Fitting a Minibinder to a Cupin Surface

The binder covers a patch of strands, loops and short helices drawn largely from the two ends of the target's chain, where hydrophobic side chains lie among charged ones. The target is a cupin-superfamily mannose-6-phosphate isomerase from Actinomycetes, and the binder is a helical protein of 70 residues. All structures and outcomes here are computed, with nothing measured in a laboratory.

Target sequence: MAYYFPGADGVERSFSGVTIRNLIAGPERTVSVAAVNLDGVHPPSISKLSDRAYYIIHGEVEVTVGSETFVASSGDAVFVPKTTRHSLVGKAEYVVVNVPPFDPSAEEAAD

Starting binder: GREEEKKAAQEADAILKAEYDKAKAKYEKDMKAAKGKANKQSVMVDMNILLYKLTNEMAELRRKIRILSQ

The predicted pose of the binder on its target:
Amino acid sequence: MAYYFPGADGVERSFSGVTIRNLIAGPERTVSVAAVNLDGVHPPSISKLSDRAYYIIHGEVEVTVGSETFVASSGDAVFVPKTTRHSLVGKAEYVVVNVPPFDPSAEEAAD
Amino acid sequence: GREEEKKAAQEADAILKAEYDKAKAKYEKDMKAAKGKANKQSVMVDMNILLYKLTNEMAELRRKIRILSQ
Repeated sequence: MAYYFPGADGVERSFSGVTIRNLIAGPERTVSVAAVNLDGVHPPSISKLSDRAYYIIHGEVEVTVGSETFVASSGDAVFVPKTTRHSLVGKAEYVVVNVPPFDPSAEEAAD
Repeated sequence: GREEEKKAAQEADAILKAEYDKAKAKYEKDMKAAKGKANKQSVMVDMNILLYKLTNEMAELRRKIRILSQ
């Protein structure tokens, strides 16, 4: 089992204004970690599987979780429980942690 | 040996990169053609699943190549 995941080994994928680089991934782990650059809108979505935590490294993002909206900036954290509608809008660099690990088949788009 | 293992990983990475580029181009085309919210959502879900898999496999291969290059 690998313990060290250099950022340079990560491969980016993009959609909308979101660029994601998975660092720790796969169902064999208890947690996943990705680095994200957002410039624009992360569409509203729900994870059916994972609780999700965001930690903002740089920039500013308006995060909506359920019916509450926050402006998060460098050093702030946001928690999103599984099955909870959330969205992000802004220009920011952040880390996202999923427990259990991110599974794209468990993601639903939301209104 | 190490060099043969490295070459195999490099070849596998190149194959996955070609698959990634093709999938991304198809996603962009399908998103432009999709009409209505439900169709756009279906295209996004399918491509997120595929691109997530490909990028994770490529990242694993690149870590292996780096280690074998030491």

Each variant adds binder mutations to the baseline, the best design so far.

Problem: What verdict would you give Asn48Leu, Ala59Ser and Arg63Lys together, all in helix 2?

Solution: Unfavourable; predicted binding goes down. In the baseline, Asn48 grazes target Phe15 and Pro104, Ala59 skims target Asp9 to Val11, and Arg63 rests against that aspartate. The variant cannot be placed reliably on the target, so the cause is unclear.

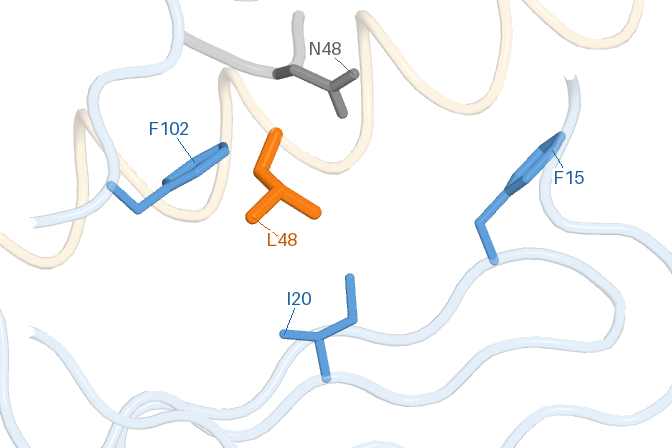
Asn48Leu, with the old side chain in gray, the new in orange, and target Phe15, Ile20 and Phe102 in blue. Only one of the repeated predictions is pictured each time, with dashes for its possible hydrogen bonds; the description keeps to bonds found in a majority of the models.

Problem: Does Arg63Glu raise, lower or preserve predicted binding?

Solution: It lowers it sharply. Arg63 lies against target Asp9, so a glutamate probably brings repulsion between like charges, although no dependable pose emerges to confirm this.

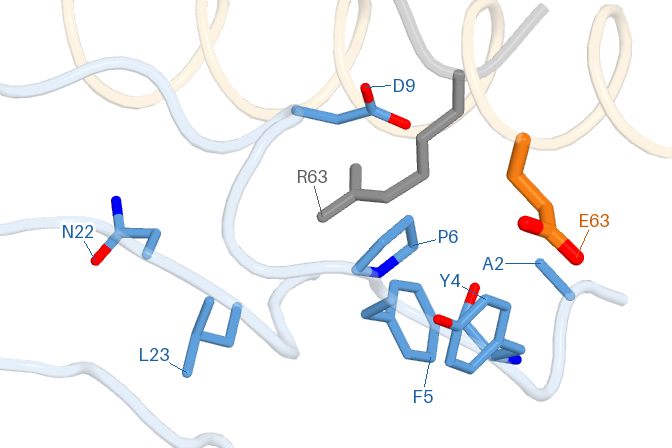
Arg63Glu, with target Ala2, Pro6 and Asp9.

Problem: Could Gln41Trp with Thr55Tyr, in helix 2, boost affinity?

Solution: No, the pair is predicted to reduce it. Gln41 meets target Ala109 and Thr55 meets target Val11, while their replacements have no reliable placement. Either large ring might crowd the interface.

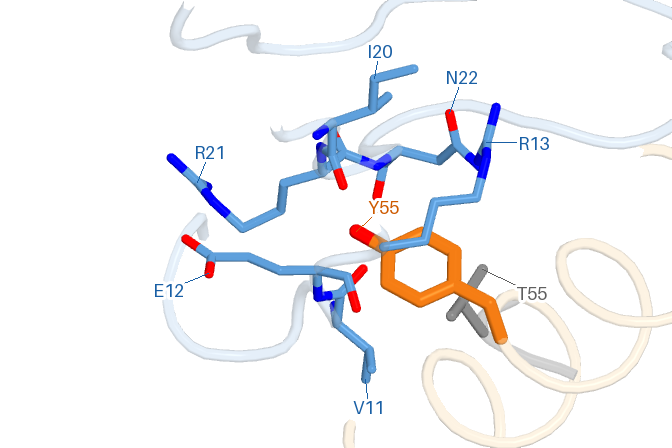
Thr55Tyr laid onto the baseline pose, with target Val11, Arg13 and Asn22.

Problem: Would Tyr20Trp in helix 1, with Asn56Leu in helix 2, bind any differently from the baseline?

Solution: Yes, more weakly in the prediction. Tyr20 hydrogen-bonds to the backbone of target Glu12, and Asn56 to target Asn22. Both bonds are at risk, but the variant's pose is uncertain.

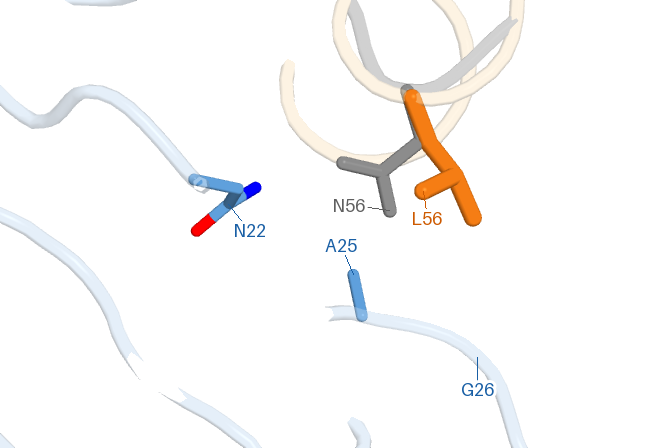
Asn56Leu laid onto the baseline pose, with target Asn22, Ala25 and Gly26.

Problem: Suppose Asn56Leu is introduced alone. What happens to binding?

Solution: It is expected to weaken. No trustworthy pose results, but leucine's side chain cannot hydrogen-bond to target Asn22, suggesting that this spot prefers a polar group.

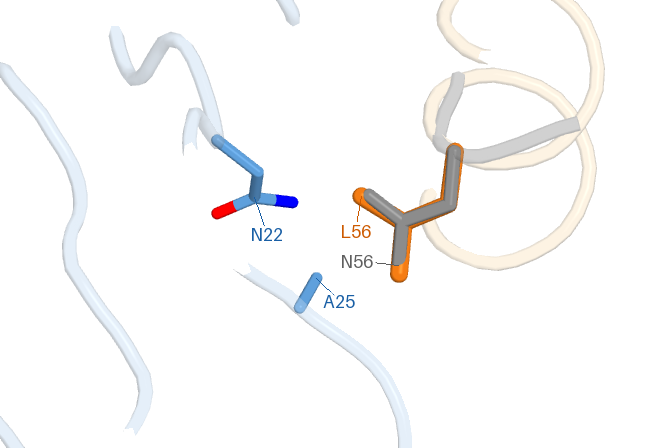
Asn56Leu overlaid on the baseline pose, with target Asn22 and Ala25.

Problem: Does Gln41Tyr with Asn56Gln sacrifice binding strength?

Solution: No, predicted strength is about the same, and the baseline stays. Tyr41 keeps contact with target Ala109, bonds to its backbone and reaches neighbouring Glu108. Gln56 trades the bond to target Asn22 for contact with target Ala25. Binder Lys37 loses its salt bridge to target Asp111, and binder Tyr52 its bond to the backbone of target Phe102. Gains and losses may cancel.

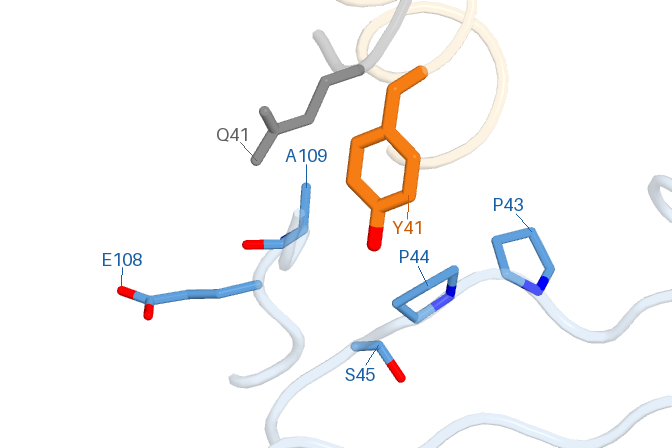
Gln41Tyr, with target Glu108 and Ala109.

Problem: How would you judge Asn48Gly with Tyr52His, in helix 2?

Solution: Unfavourable; computed binding falls. Asn48 makes only light contact, but Tyr52 nestles among target Arg13, Asn22, Phe102 and Pro104. The new pose is unresolved; histidine may fill that space poorly, or glycine may loosen the helix.

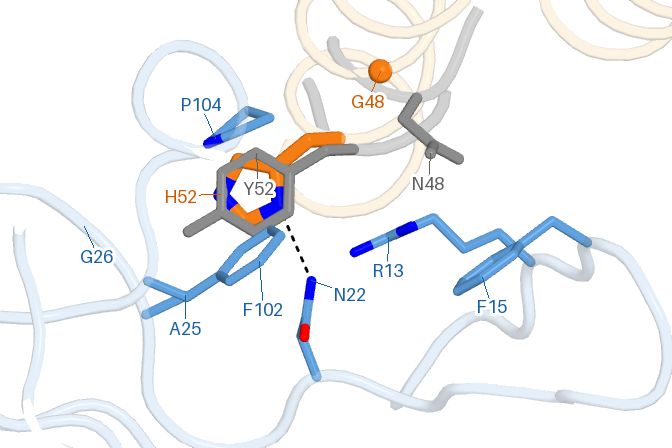
Tyr52His and Asn48Gly, with target Arg13, Phe15, Phe102 and Pro104.

Problem: Indicate whether Tyr52Phe with Met58Phe raises, lowers or preserves binding.

Solution: It lowers predicted binding, leaving no reliable pose. Phe52 lacks the hydroxyl that presumably bonds to the backbone of target Phe102, while Phe58 puts a rigid ring where flexible methionine meets target Val11. Either could be responsible.

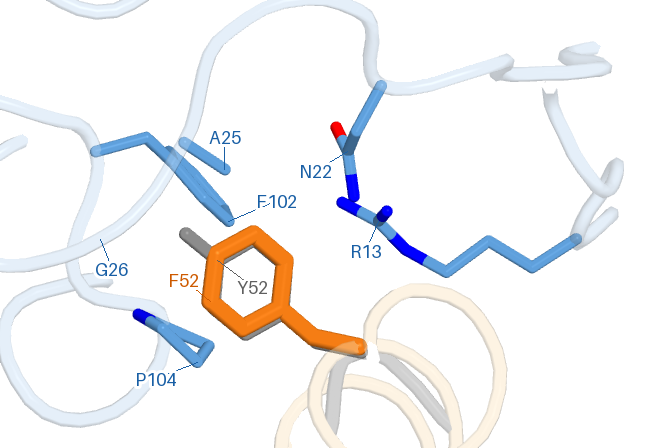
Tyr52Phe, with target Arg13, Asn22, Phe102 and Pro104.

Problem: Could Val45Lys, in helix 2, boost affinity?

Solution: Yes, it is predicted to, and this variant becomes the baseline. Valine has no consistent partner, whereas the longer lysine reaches target Ser105 and hydrogen-bonds to the backbone of target Glu107. Its positive charge probably suits this acidic stretch. Binder Met47 also settles against target Phe15.

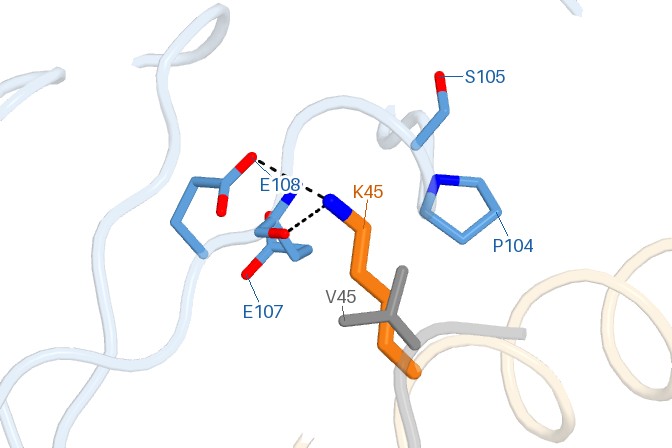
Val45Lys, with target Ser105, Glu107 and Glu108.

Problem: Would Lys45Ile, Tyr52Trp and Arg62Tyr together change binding?

Solution: Yes, modelled binding is far weaker. Isoleucine cannot make lysine's bond to target Glu107, tryptophan enlarges an already well-surrounded ring, and Tyr62 replaces an arginine lying against target Val11. No credible pose shows which matters most.

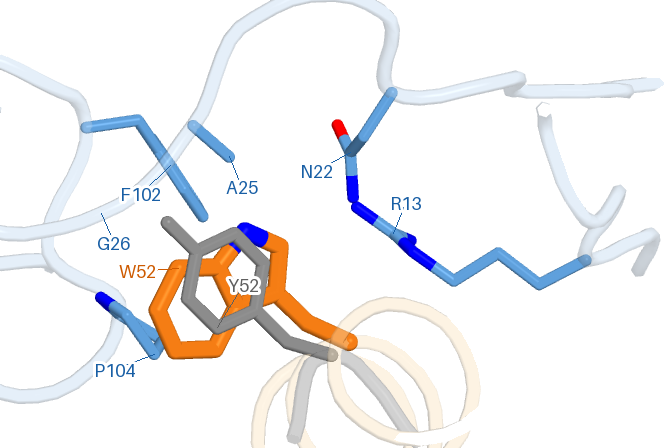
Tyr52Trp, with target Arg13, Asn22, Phe102 and Pro104.

Problem: Suppose helix 2 receives Met47Tyr and Leu51Ser. What happens?

Solution: Predicted binding improves, and both are carried forward. Position 47 exchanges contact with target Phe15 for a hydrogen bond to the backbone of target Ser14. Position 51 also leaves Phe15 but stays against target Arg13. Binder Tyr20 moves its bond from the backbone of target Glu12 to that of Ser14 and meets Arg13. Binder Lys24 also bonds to Ser14, while binder Asn48 loses a bond to Arg13. The new polar network along this strand plausibly explains the gain.

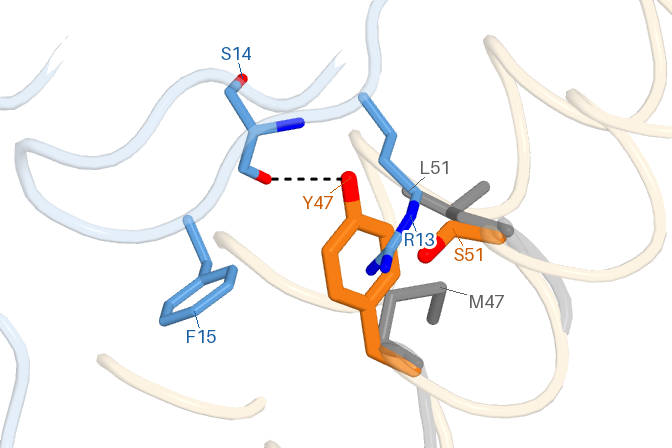
Leu51Ser and Met47Tyr, with target Arg13, Ser14 and Phe15.

Problem: Does Met44Trp with Asn48Leu, in helix 2, sacrifice binding strength?

Solution: No, computed strength improves, and both join the baseline. The old and new side chains all touch target Phe15, but Trp44 adds target Glu107, Glu108 and Ala109, and Leu48 adds target Phe102, Pro104 and Glu107. Together they probably bury more nonpolar surface. Binder Lys45 gains a salt bridge to target Glu108, though it also nears the positive target Lys48.

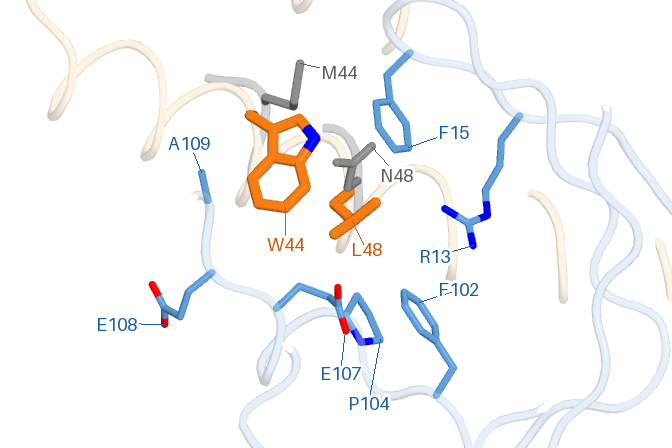
Asn48Leu and Met44Trp, with target Phe15, Phe102, Pro104 and Glu107.

Problem: What is your verdict on Lys45Leu?

Solution: Strongly unfavourable; predicted binding drops steeply. Lys45 pairs with target Glu108 and bonds to the backbone of target Ser105 and Glu107. Leu45 instead lies against target Arg13 in a different pose, suggesting that lysine's polar contacts help hold the binder in position.

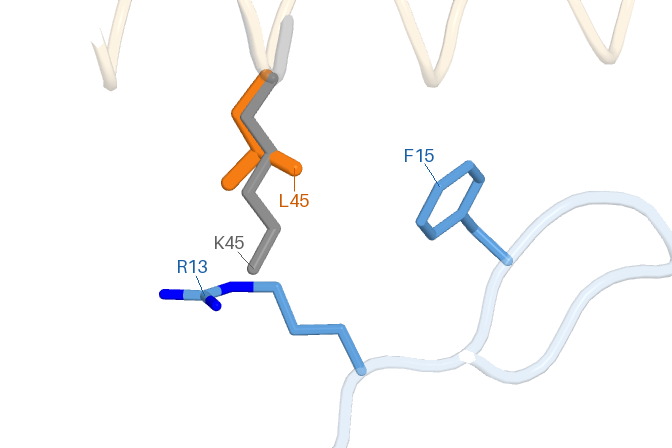
Lys45Leu, with the old binder laid onto the new pose beside target Arg13 and Phe15.

Problem: Do Lys45Tyr, Arg62Pro and Arg63Glu raise, lower or preserve binding?

Solution: They lower predicted binding greatly, and the pose is unresolved. In the baseline, these positions meet target Glu108, Val11 and Ala2, respectively. Losing the salt bridge, straining helix 2 with proline and reversing a charge could each contribute.

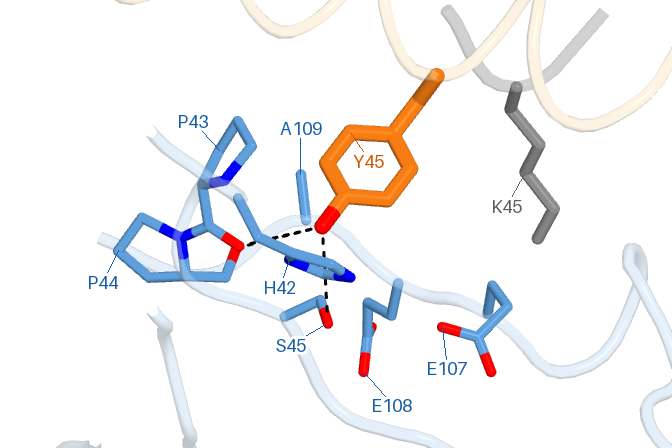
Lys45Tyr, with target Glu107, Glu108 and Ala109.

Problem: Could Asp13Phe in helix 1, with Gln41Lys and Arg63Lys, boost affinity?

Solution: Yes, modelled affinity rises, and all three are kept. Lys41 retains contact with target Ala109 and adds a salt bridge to target Asp111, a plausible but unisolated cause. Position 13, previously without a steady partner, brushes target Val11, and position 63 loosens its contact with target Ala2. Binder Arg62 shifts from Val11 to target Asp9 and the Gly10 backbone, while binder Lys37 and Arg66 leave target Asp111 and Pro6, respectively.

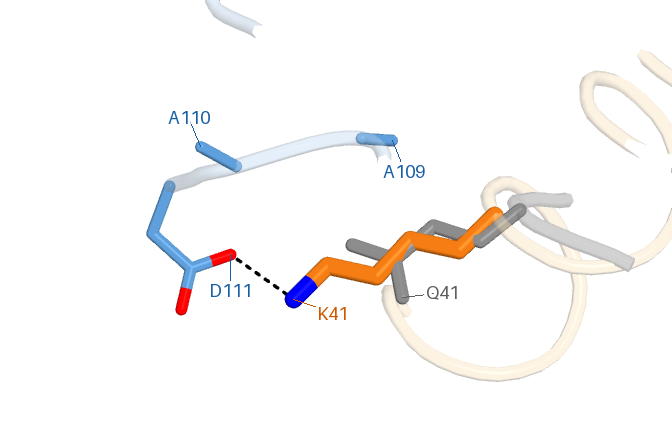
Gln41Lys, with target Ala109, Ala110 and Asp111.

Problem: Would Lys24Ile and Tyr27Leu in helix 1, with Leu48Ala, bind any differently?

Solution: Yes, more weakly by prediction. Ile24 loses the bond to target Ser14, Leu27 loses contact with target Phe15, and Ala48 only grazes target Pro104. New contacts from binder Phe13, Lys37 and Tyr47 apparently fail to compensate.

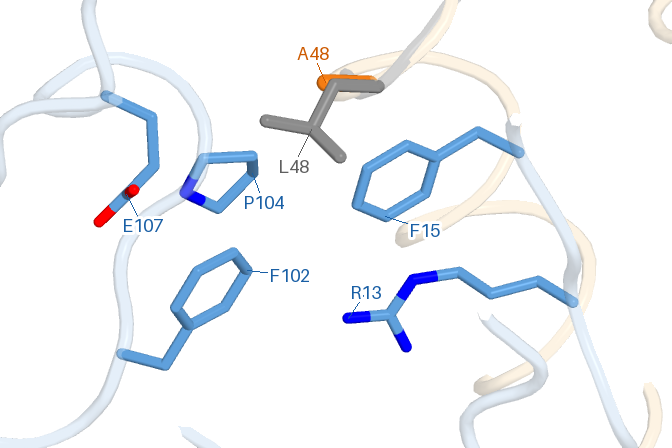
Leu48Ala, with target Phe15, Phe102, Pro104 and Glu107.

The best design overall carries Asp13Phe, Gln41Lys, Met44Trp, Val45Lys, Met47Tyr, Asn48Leu, Leu51Ser and Arg63Lys. It ranks far above the start, with a confidently predicted interface.

Final binder: GREEEKKAAQEAFAILKAEYDKAKAKYEKDMKAAKGKANKKSVWKDYLILSYKLTNEMAELRKKIRILSQ

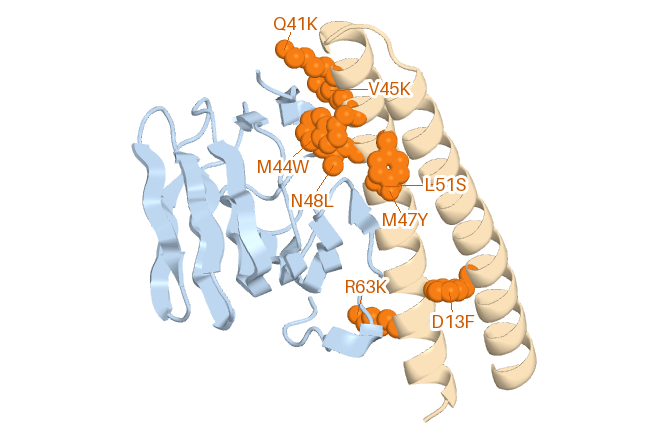
The final complex, with the target pale blue, the binder pale orange and side chains that differ from the start as orange spheres.

The predictions favour large aromatic or hydrophobic side chains at the centre: binder Trp44, Leu48 and Tyr52, supported by Tyr27 and Ile49, covering target Phe15, Phe102 and Pro104. Beside these, they favour hydrogen bonds from binder Tyr20, Lys24 and Tyr47 to target Ser14, a polar residue at binder position 56, and binder Thr55 and Met58 against target Val11.

They also favour positive charges facing the target's acids, with binder Lys45 at Glu108, Lys41 at Asp111, and Arg62 and Arg66 at Asp9. The clearest things to avoid in the binder are leucine at 45 or 56 and glutamate at 63. Replacing Tyr52 or shrinking position 48 also looks risky, though that evidence comes only from combined mutations.